# Nanobody mutations against an LprI family lysozyme inhibitor

The target was a lysozyme inhibitor LprI family protein from Methylophaga, possibly a single domain of it.

Target sequence: MRKTVLVMMGMGLISSIAHAESETHPCQSASDEKSMYDCLQQELKQAETKLSDVYDRLETRYKEDASELMDNPSQADYLAKAQDAWHQYRQTSCDFETYESRTGTGFGSIYTACLLEKTQQRTNYLQWFVDNP

Starting nanobody, numbered sequentially along the chain: QVQLVESGGGLVQAGGSLRLSCAASGSISDILRMGWYRQAPGKQRELVAAIIESGLRFYADSVKGRFTISRDNAKNTVYLQMNSLKPGDTAVYYCNLISTDGGIVSKYWGQGTQVTVSS

Predicted structure:
Amino acid sequence: MRKTVLVMMGMGLISSIAHAESETHPCQSASDEKSMYDCLQQELKQAETKLSDVYDRLETRYKEDASELMDNPSQADYLAKAQDAWHQYRQTSCDFETYESRTGTGFGSIYTACLLEKTQQRTNYLQWFVDNP
Amino acid sequence: QVQLVESGGGLVQAGGSLRLSCAASGSISDILRMGWYRQAPGKQRELVAAIIESGLRFYADSVKGRFTISRDNAKNTVYLQMNSLKPGDTAVYYCNLISTDGGIVSKYWGQGTQVTVSS
Repeated sequence: MRKTVLVMMGMGLISSIAHAESETHPCQSASDEKSMYDCLQQELKQAETKLSDVYDRLETRYKEDASELMDNPSQADYLAKAQDAWHQYRQTSCDFETYESRTGTGFGSIYTACLLEKTQQRTNYLQWFVDNP
Repeated sequence: QVQLVESGGGLVQAGGSLRLSCAASGSISDILRMGWYRQAPGKQRELVAAIIESGLRFYADSVKGRFTISRDNAKNTVYLQMNSLKPGDTAVYYCNLISTDGGIVSKYWGQGTQVTVSS
């Protein structure tokens, strides 16, 4: 994020094939419910992988920090508890937020999109701590 | 504290079009989803279309290709353009809004607007 901003300030750019920040959701082009669901499931799997990577980086740092201190609980312990609570929050909040859609076609997609958005938000939250030690 | 005002319903012949509007007023926090549901006599309420925070749009299979949901973020208003209407689209249409403030989710419903499609 920080590096990208610096690079873009330095260049007058040809606007022709520019990139991709404010684009339509990648799954919007799906032609039917099955395709939409499969697309969102793939997006969720990728987001969960990204979250796992960010979480592991923080956990490793905080375990290394704690090796000198005999803190109990450690910051790594608090991170693990927060992540467990967040996982429960994701599941139960999406059950609640999508309840009205549960009897219609497209519920699987709406529910998966709820999980996806919360997973991306959690990843961004943890990424800030990675970037700001 | 949030009020949803629906408009645009009415009687229309088969093949015709209608545009529903739902304006949200009051103190509105972050909107997670806005959408349209419908209920025909003797049937359960069903989702027709929804738009979520990211702008992704969802449609019931029965209306896909005929109905279009859109949103005006500046006005907190959601629209449903209904084309190629069929007698089977006859129902009361309800606007729904899901919002969050500080982790507390609120759900709001309009009072409904009747859509009647004559053959």

Every structure and outcome here was computed, and none was measured.

## Round 1: arginine in place of Ile52, valine in place of Leu56

These CDR2 mutations were predicted to be severely damaging, and the starting design remained the incumbent. The binder's Ile52 had grazed the target's Ala113 and Glu117, while Leu56 had rested against target His25, Gln28, Met36 and Leu40. No reliable complex emerged, so lost hydrophobic contact was only a possible explanation.

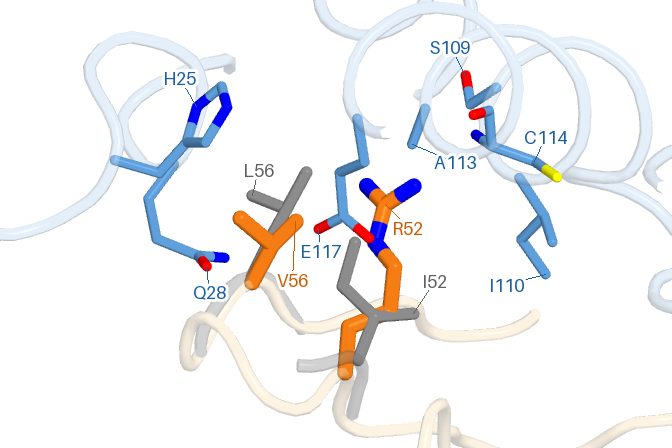
Arg52 and Val56 near target His25, Ala113 and Glu117, with old side chains gray, new ones orange and target residues blue. Throughout, dashed lines are the polar contacts of just the one model drawn; the text goes by what most predictions agree on, which may be fewer bonds.

## Round 2: arginine in place of Ser54, asparagine in place of Leu56, glutamate in place of Lys107

Computed binding went down sharply, and the variant was discarded. Ser54 had hydrogen-bonded to target Glu117, and Lys107 in CDR3 had formed a salt bridge with target Glu100. Charge reversal there could have caused repulsion, but the placement was uncertain and Leu56 had changed too.

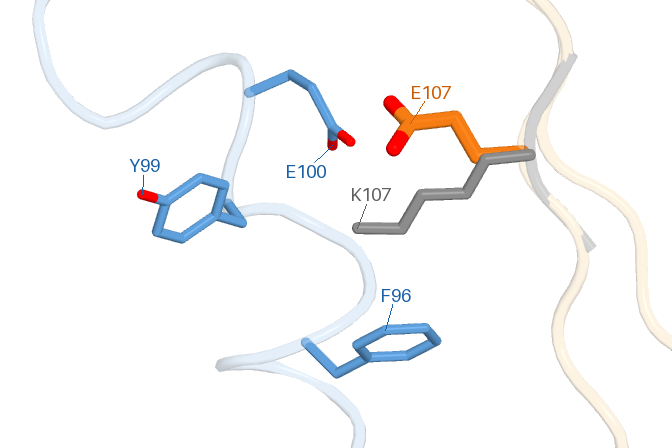
Glutamate in place of Lys107, with target Phe96, Tyr99 and Glu100.

## Round 3: serine in place of Leu32, leucine in place of Phe58

Predicted binding was improved, making this the incumbent. Leu58 kept phenylalanine's contacts with target Ser109 and Ile110 and added Met36, perhaps because a flexible aliphatic chain fitted better. In CDR1, position 32 traded a faint contact with target Glu97 for one with Glu117, to which the binder's Ser54 lost a hydrogen bond. Neither mutation could be credited alone.

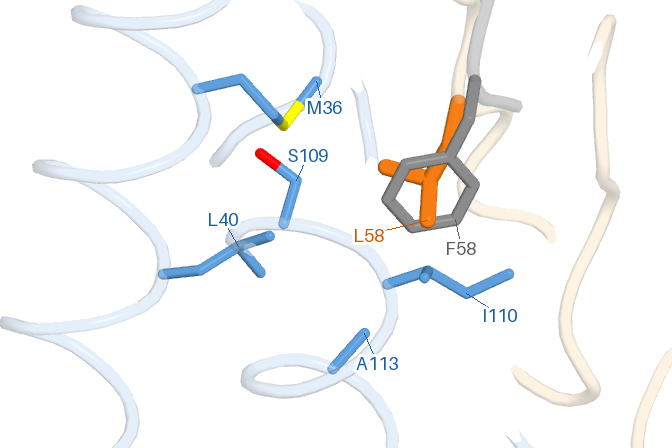
Leucine in place of Phe58, with target Met36, Ser109 and Ile110.

## Round 4: asparagine in place of Leu58, valine in place of Lys107

The pair was predicted to be highly damaging and was dropped. With no dependable pose, the cause remained an inference: asparagine put a polar group by the target's hydrophobic Met36 and Ile110, and valine could not form the salt bridge with target Glu100.

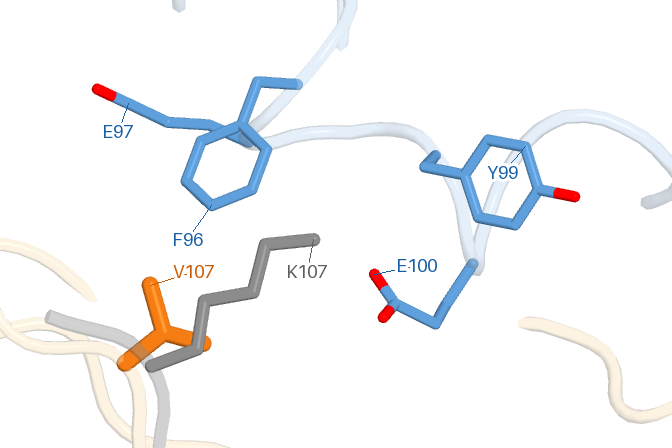
Valine in place of Lys107, with target Phe96, Glu97 and Glu100.

## Round 5: tyrosine in place of Ser32

Computed binding went down, so serine stayed. Where serine had brushed target Glu117, tyrosine lay against Glu97, and the binder's framework Asp61 lost contact with target Thr105. The bulky ring may have shifted the nanobody.

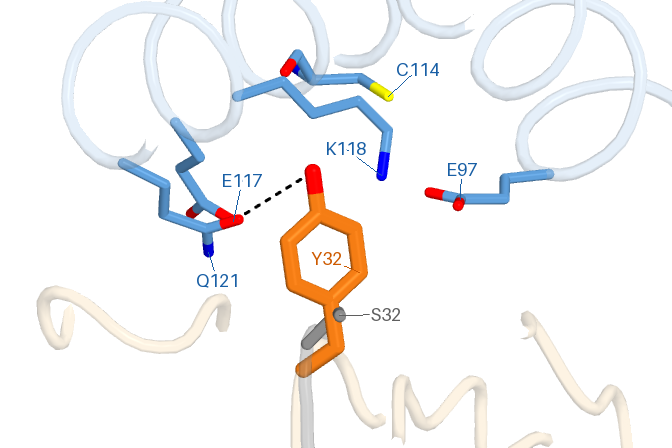
Tyrosine in place of Ser32, with target Glu97 and Glu117.

## Round 6: tyrosine in place of Ser32, threonine in place of Ser54

The incumbent stood, as predicted binding was greatly reduced and no credible complex formed. The fall exceeded that for tyrosine alone, suggesting that threonine added harm, though Ser54's marginal contact with target His25 did not explain why.

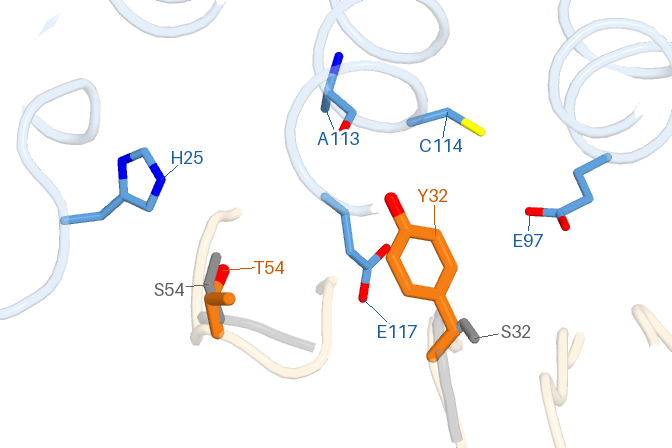
Tyr32 and Thr54, with target His25, Glu97 and Glu117.

## Round 7: phenylalanine in place of Ile52

This mutation was predicted to be advantageous and was carried forward. Isoleucine had scarcely reached target Ala113, whereas the ring packed against both Ala113 and Ile110, probably covering more nonpolar helix surface. The binder's Ser32 and Gln44 gained hydrogen bonds to target Glu117 and Thr103, respectively, although Leu47 and Leu56 gave up some packing.

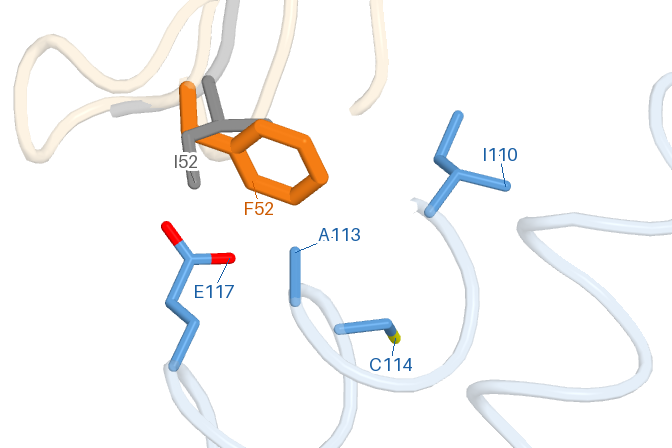
Phenylalanine in place of Ile52, with target Ile110 and Ala113.

## Round 8: asparagine in place of Ser106

Predicted binding was essentially unchanged, and the incumbent was kept. Neither side chain at this CDR3 position made lasting contact with the target.

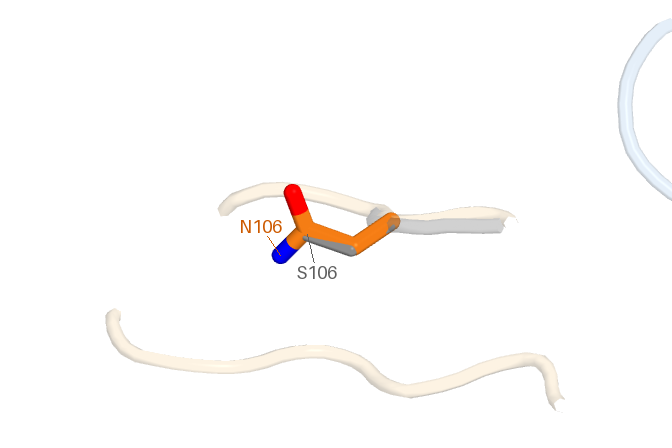
Asparagine in place of Ser106, with no target residue close enough to draw.

## Round 9: serine in place of Glu53, asparagine in place of Gly103

Both together were predicted to be tolerated, without displacing the incumbent. In CDR2, Ser53 replaced a like-charge approach to target Glu117 with a hydrogen bond, while position 103 in CDR3 still only skimmed target Tyr89. The apparently better chemistry brought no net gain.

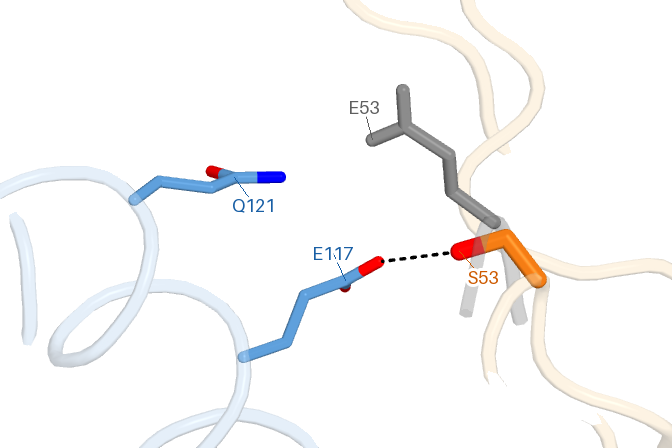
Serine in place of Glu53, with target Glu117 and Gln121.

## Round 10: tyrosine in place of Leu58, histidine in place of Val105

Computed binding went down steeply, and neither mutation was retained. Tyr58 hydrogen-bonded to target Glu33 but lost Met36. In CDR3, His105 kept valine's packing against target Phe96 and Glu97 and hydrogen-bonded to Tyr89, Ser93 and Glu97. However, the binder's Ser32 and Tyr37 lost their bonds to target Glu117 and Ser101, so the larger residues may have made new contacts at the expense of established ones.

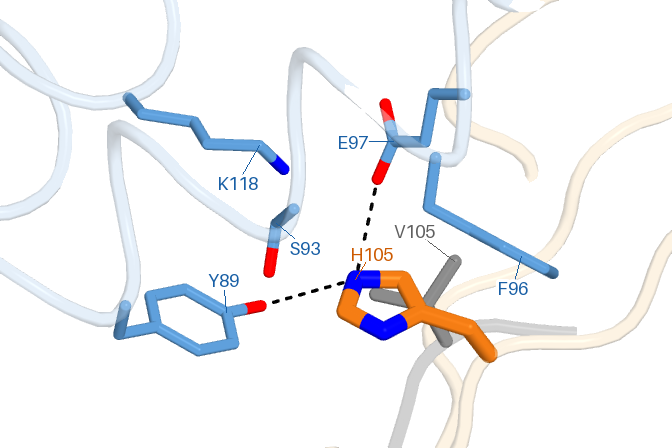
Histidine in place of Val105, with target Tyr89, Ser93, Phe96 and Glu97.

## Round 11: alanine in place of Leu56, tyrosine in place of Leu58

Predicted binding was much reduced, leaving the incumbent in place. The nanobody sat differently: Ala56 left target His25, Met36 and Leu40 for Ser109 and Ile110, and Tyr58 met target Ser101, Gly104 and Ile110. The two leucines had plausibly anchored the earlier orientation.

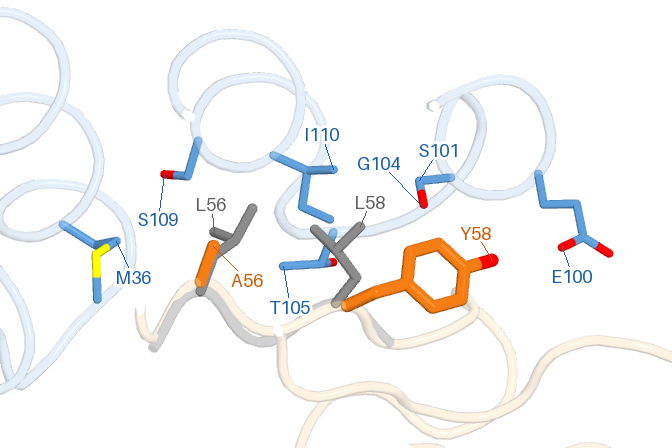
Ala56 and Tyr58, with target Met36, Ser101, Ser109 and Ile110.

## Round 12: serine in place of Leu56

On its own, this mutation was predicted to be severely damaging, and leucine stayed. No trustworthy pose was found. A small polar side chain presumably could not cover target His25, Met36 and Leu40, consistent with the losses whenever this leucine was replaced.

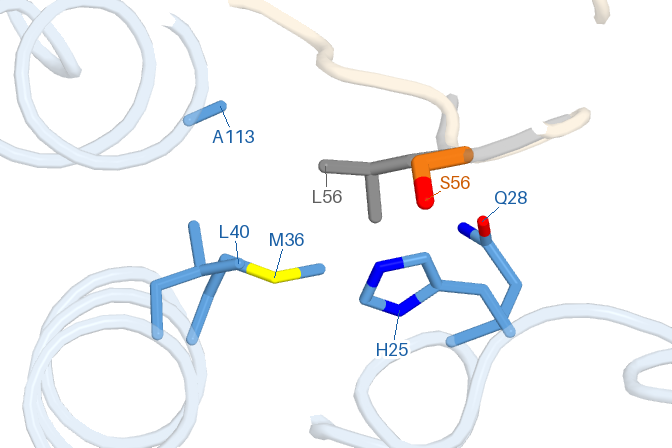
Serine in place of Leu56, with target His25, Met36 and Leu40.

## Round 13: methionine in place of Ile98, phenylalanine in place of Val105

Computed binding went down, and these CDR3 mutations were set aside. Both positions still touched target Glu97, and position 105 still touched Phe96, so the contacts did not account for the decline.

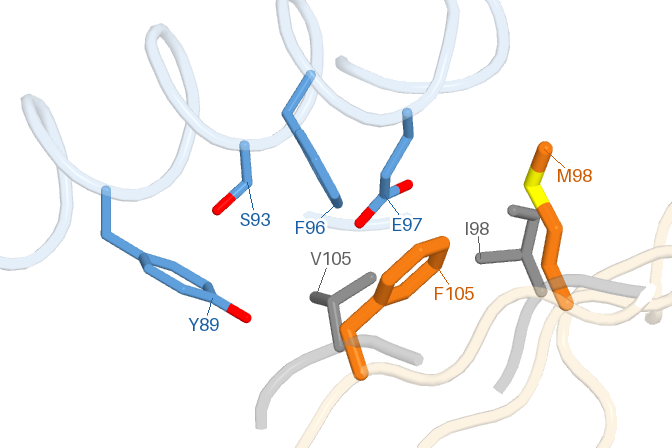
Met98 and Phe105, with target Phe96 and Glu97.

## Round 14: glycine in place of Asp30, serine in place of Glu53, aspartate in place of Thr100

The combination was predicted to be advantageous and became the incumbent. Thr100 in CDR3 had only grazed target Tyr89; aspartate hydrogen-bonded to it and formed a salt bridge with target Lys118, despite lying near Glu97. Ser53 again bonded to target Glu117, and framework Lys64 paired with target Glu33. Position 30 in CDR1 made no steady contact either way. Better charge matching was a plausible cause, but no mutation was isolated.

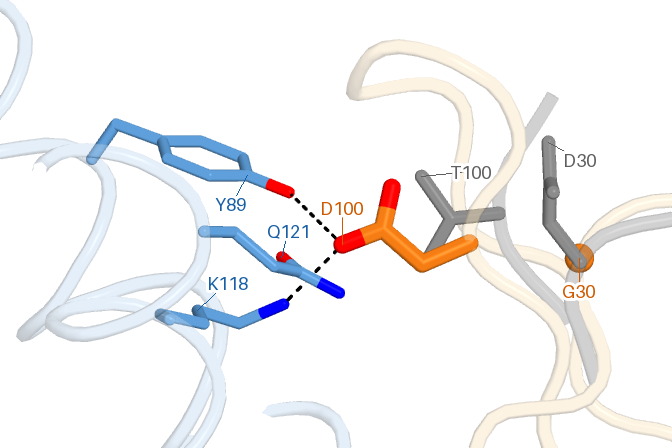
Asp100 and Gly30, with target Tyr89, Lys118 and Gln121.

## Round 15: serine in place of Gly102, asparagine in place of Gly103 and Ser106

Predicted binding was about unchanged, so the incumbent remained. Asn103 settled against target Tyr89, while positions 102 and 106 still lacked steady contacts. Possibly offsetting this, the binder's Asp100 lost its bond to target Tyr89 and Val105 left target Phe96.

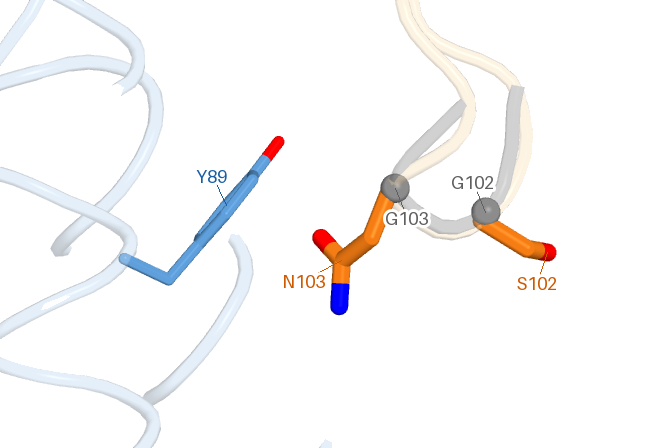
Asn103 and Ser102, with target Tyr89.

## Round 16: asparagine in place of Gly103

Alone, this mutation was predicted to be damaging, and glycine was kept. The faint contact with target Tyr89 vanished, and the binder's Asp61 and Lys107 lost contacts with target Thr105 and Glu97, respectively. Since asparagine had been tolerated in combinations, its effect seemed to depend on the surrounding sequence.

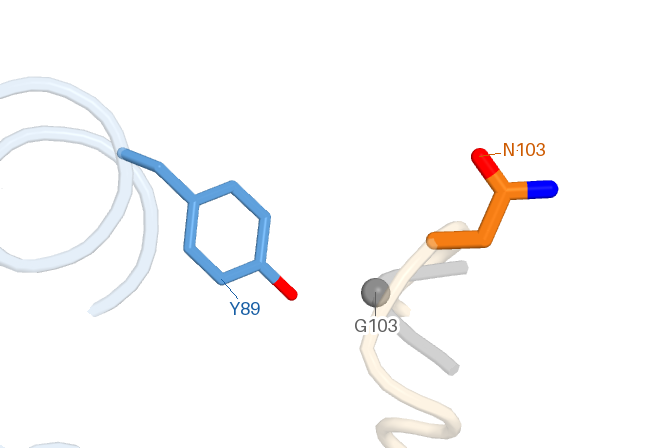
Asparagine in place of Gly103, with target Tyr89.

## The final design

The best design came from round 14 and carried Gly30, Ser32, Phe52, Ser53, Leu58 and Asp100. Its interface was modelled with confidence, and predicted binding was greatly improved over the start.

Final sequence: QVQLVESGGGLVQAGGSLRLSCAASGSISGISRMGWYRQAPGKQRELVAAIFSSGLRLYADSVKGRFTISRDNAKNTVYLQMNSLKPGDTAVYYCNLISDDGGIVSKYWGQGTQVTVSS

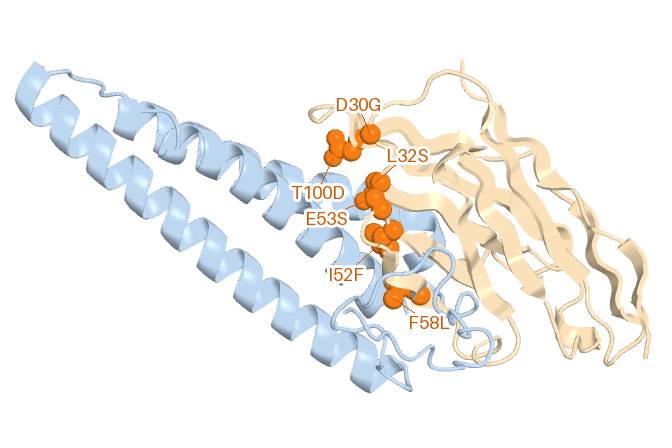
The final complex, with the target pale blue, the binder pale orange and side chains differing from the start as orange spheres.

## What the target wanted

The predictions favored a hydrophobic CDR2: phenylalanine at 52 against target Ile110 and Ala113, leucine at 56 against His25, Met36 and Leu40, and leucine at 58 against Met36, Ser109 and Ile110. Single mutations supported the first two directly.

Around this core, they favored serines at binder positions 32 and 53 for target Glu117, aspartate at 100 for target Tyr89 and Lys118, and lysine at 107 for target Glu100, though that evidence came largely from combinations. The binder's Arg33 paired with target Glu97, and framework Tyr37 and Trp109 packed against target Glu100.

The models argued against shrinking Leu56 or putting tyrosine at 32, and less directly against polar residues at 58, larger ones at 105, and replacing Ser54 or Lys107. Glycine was the safer choice at 103. Extra hydrogen bonds did not ensure better predicted binding when established contacts were lost.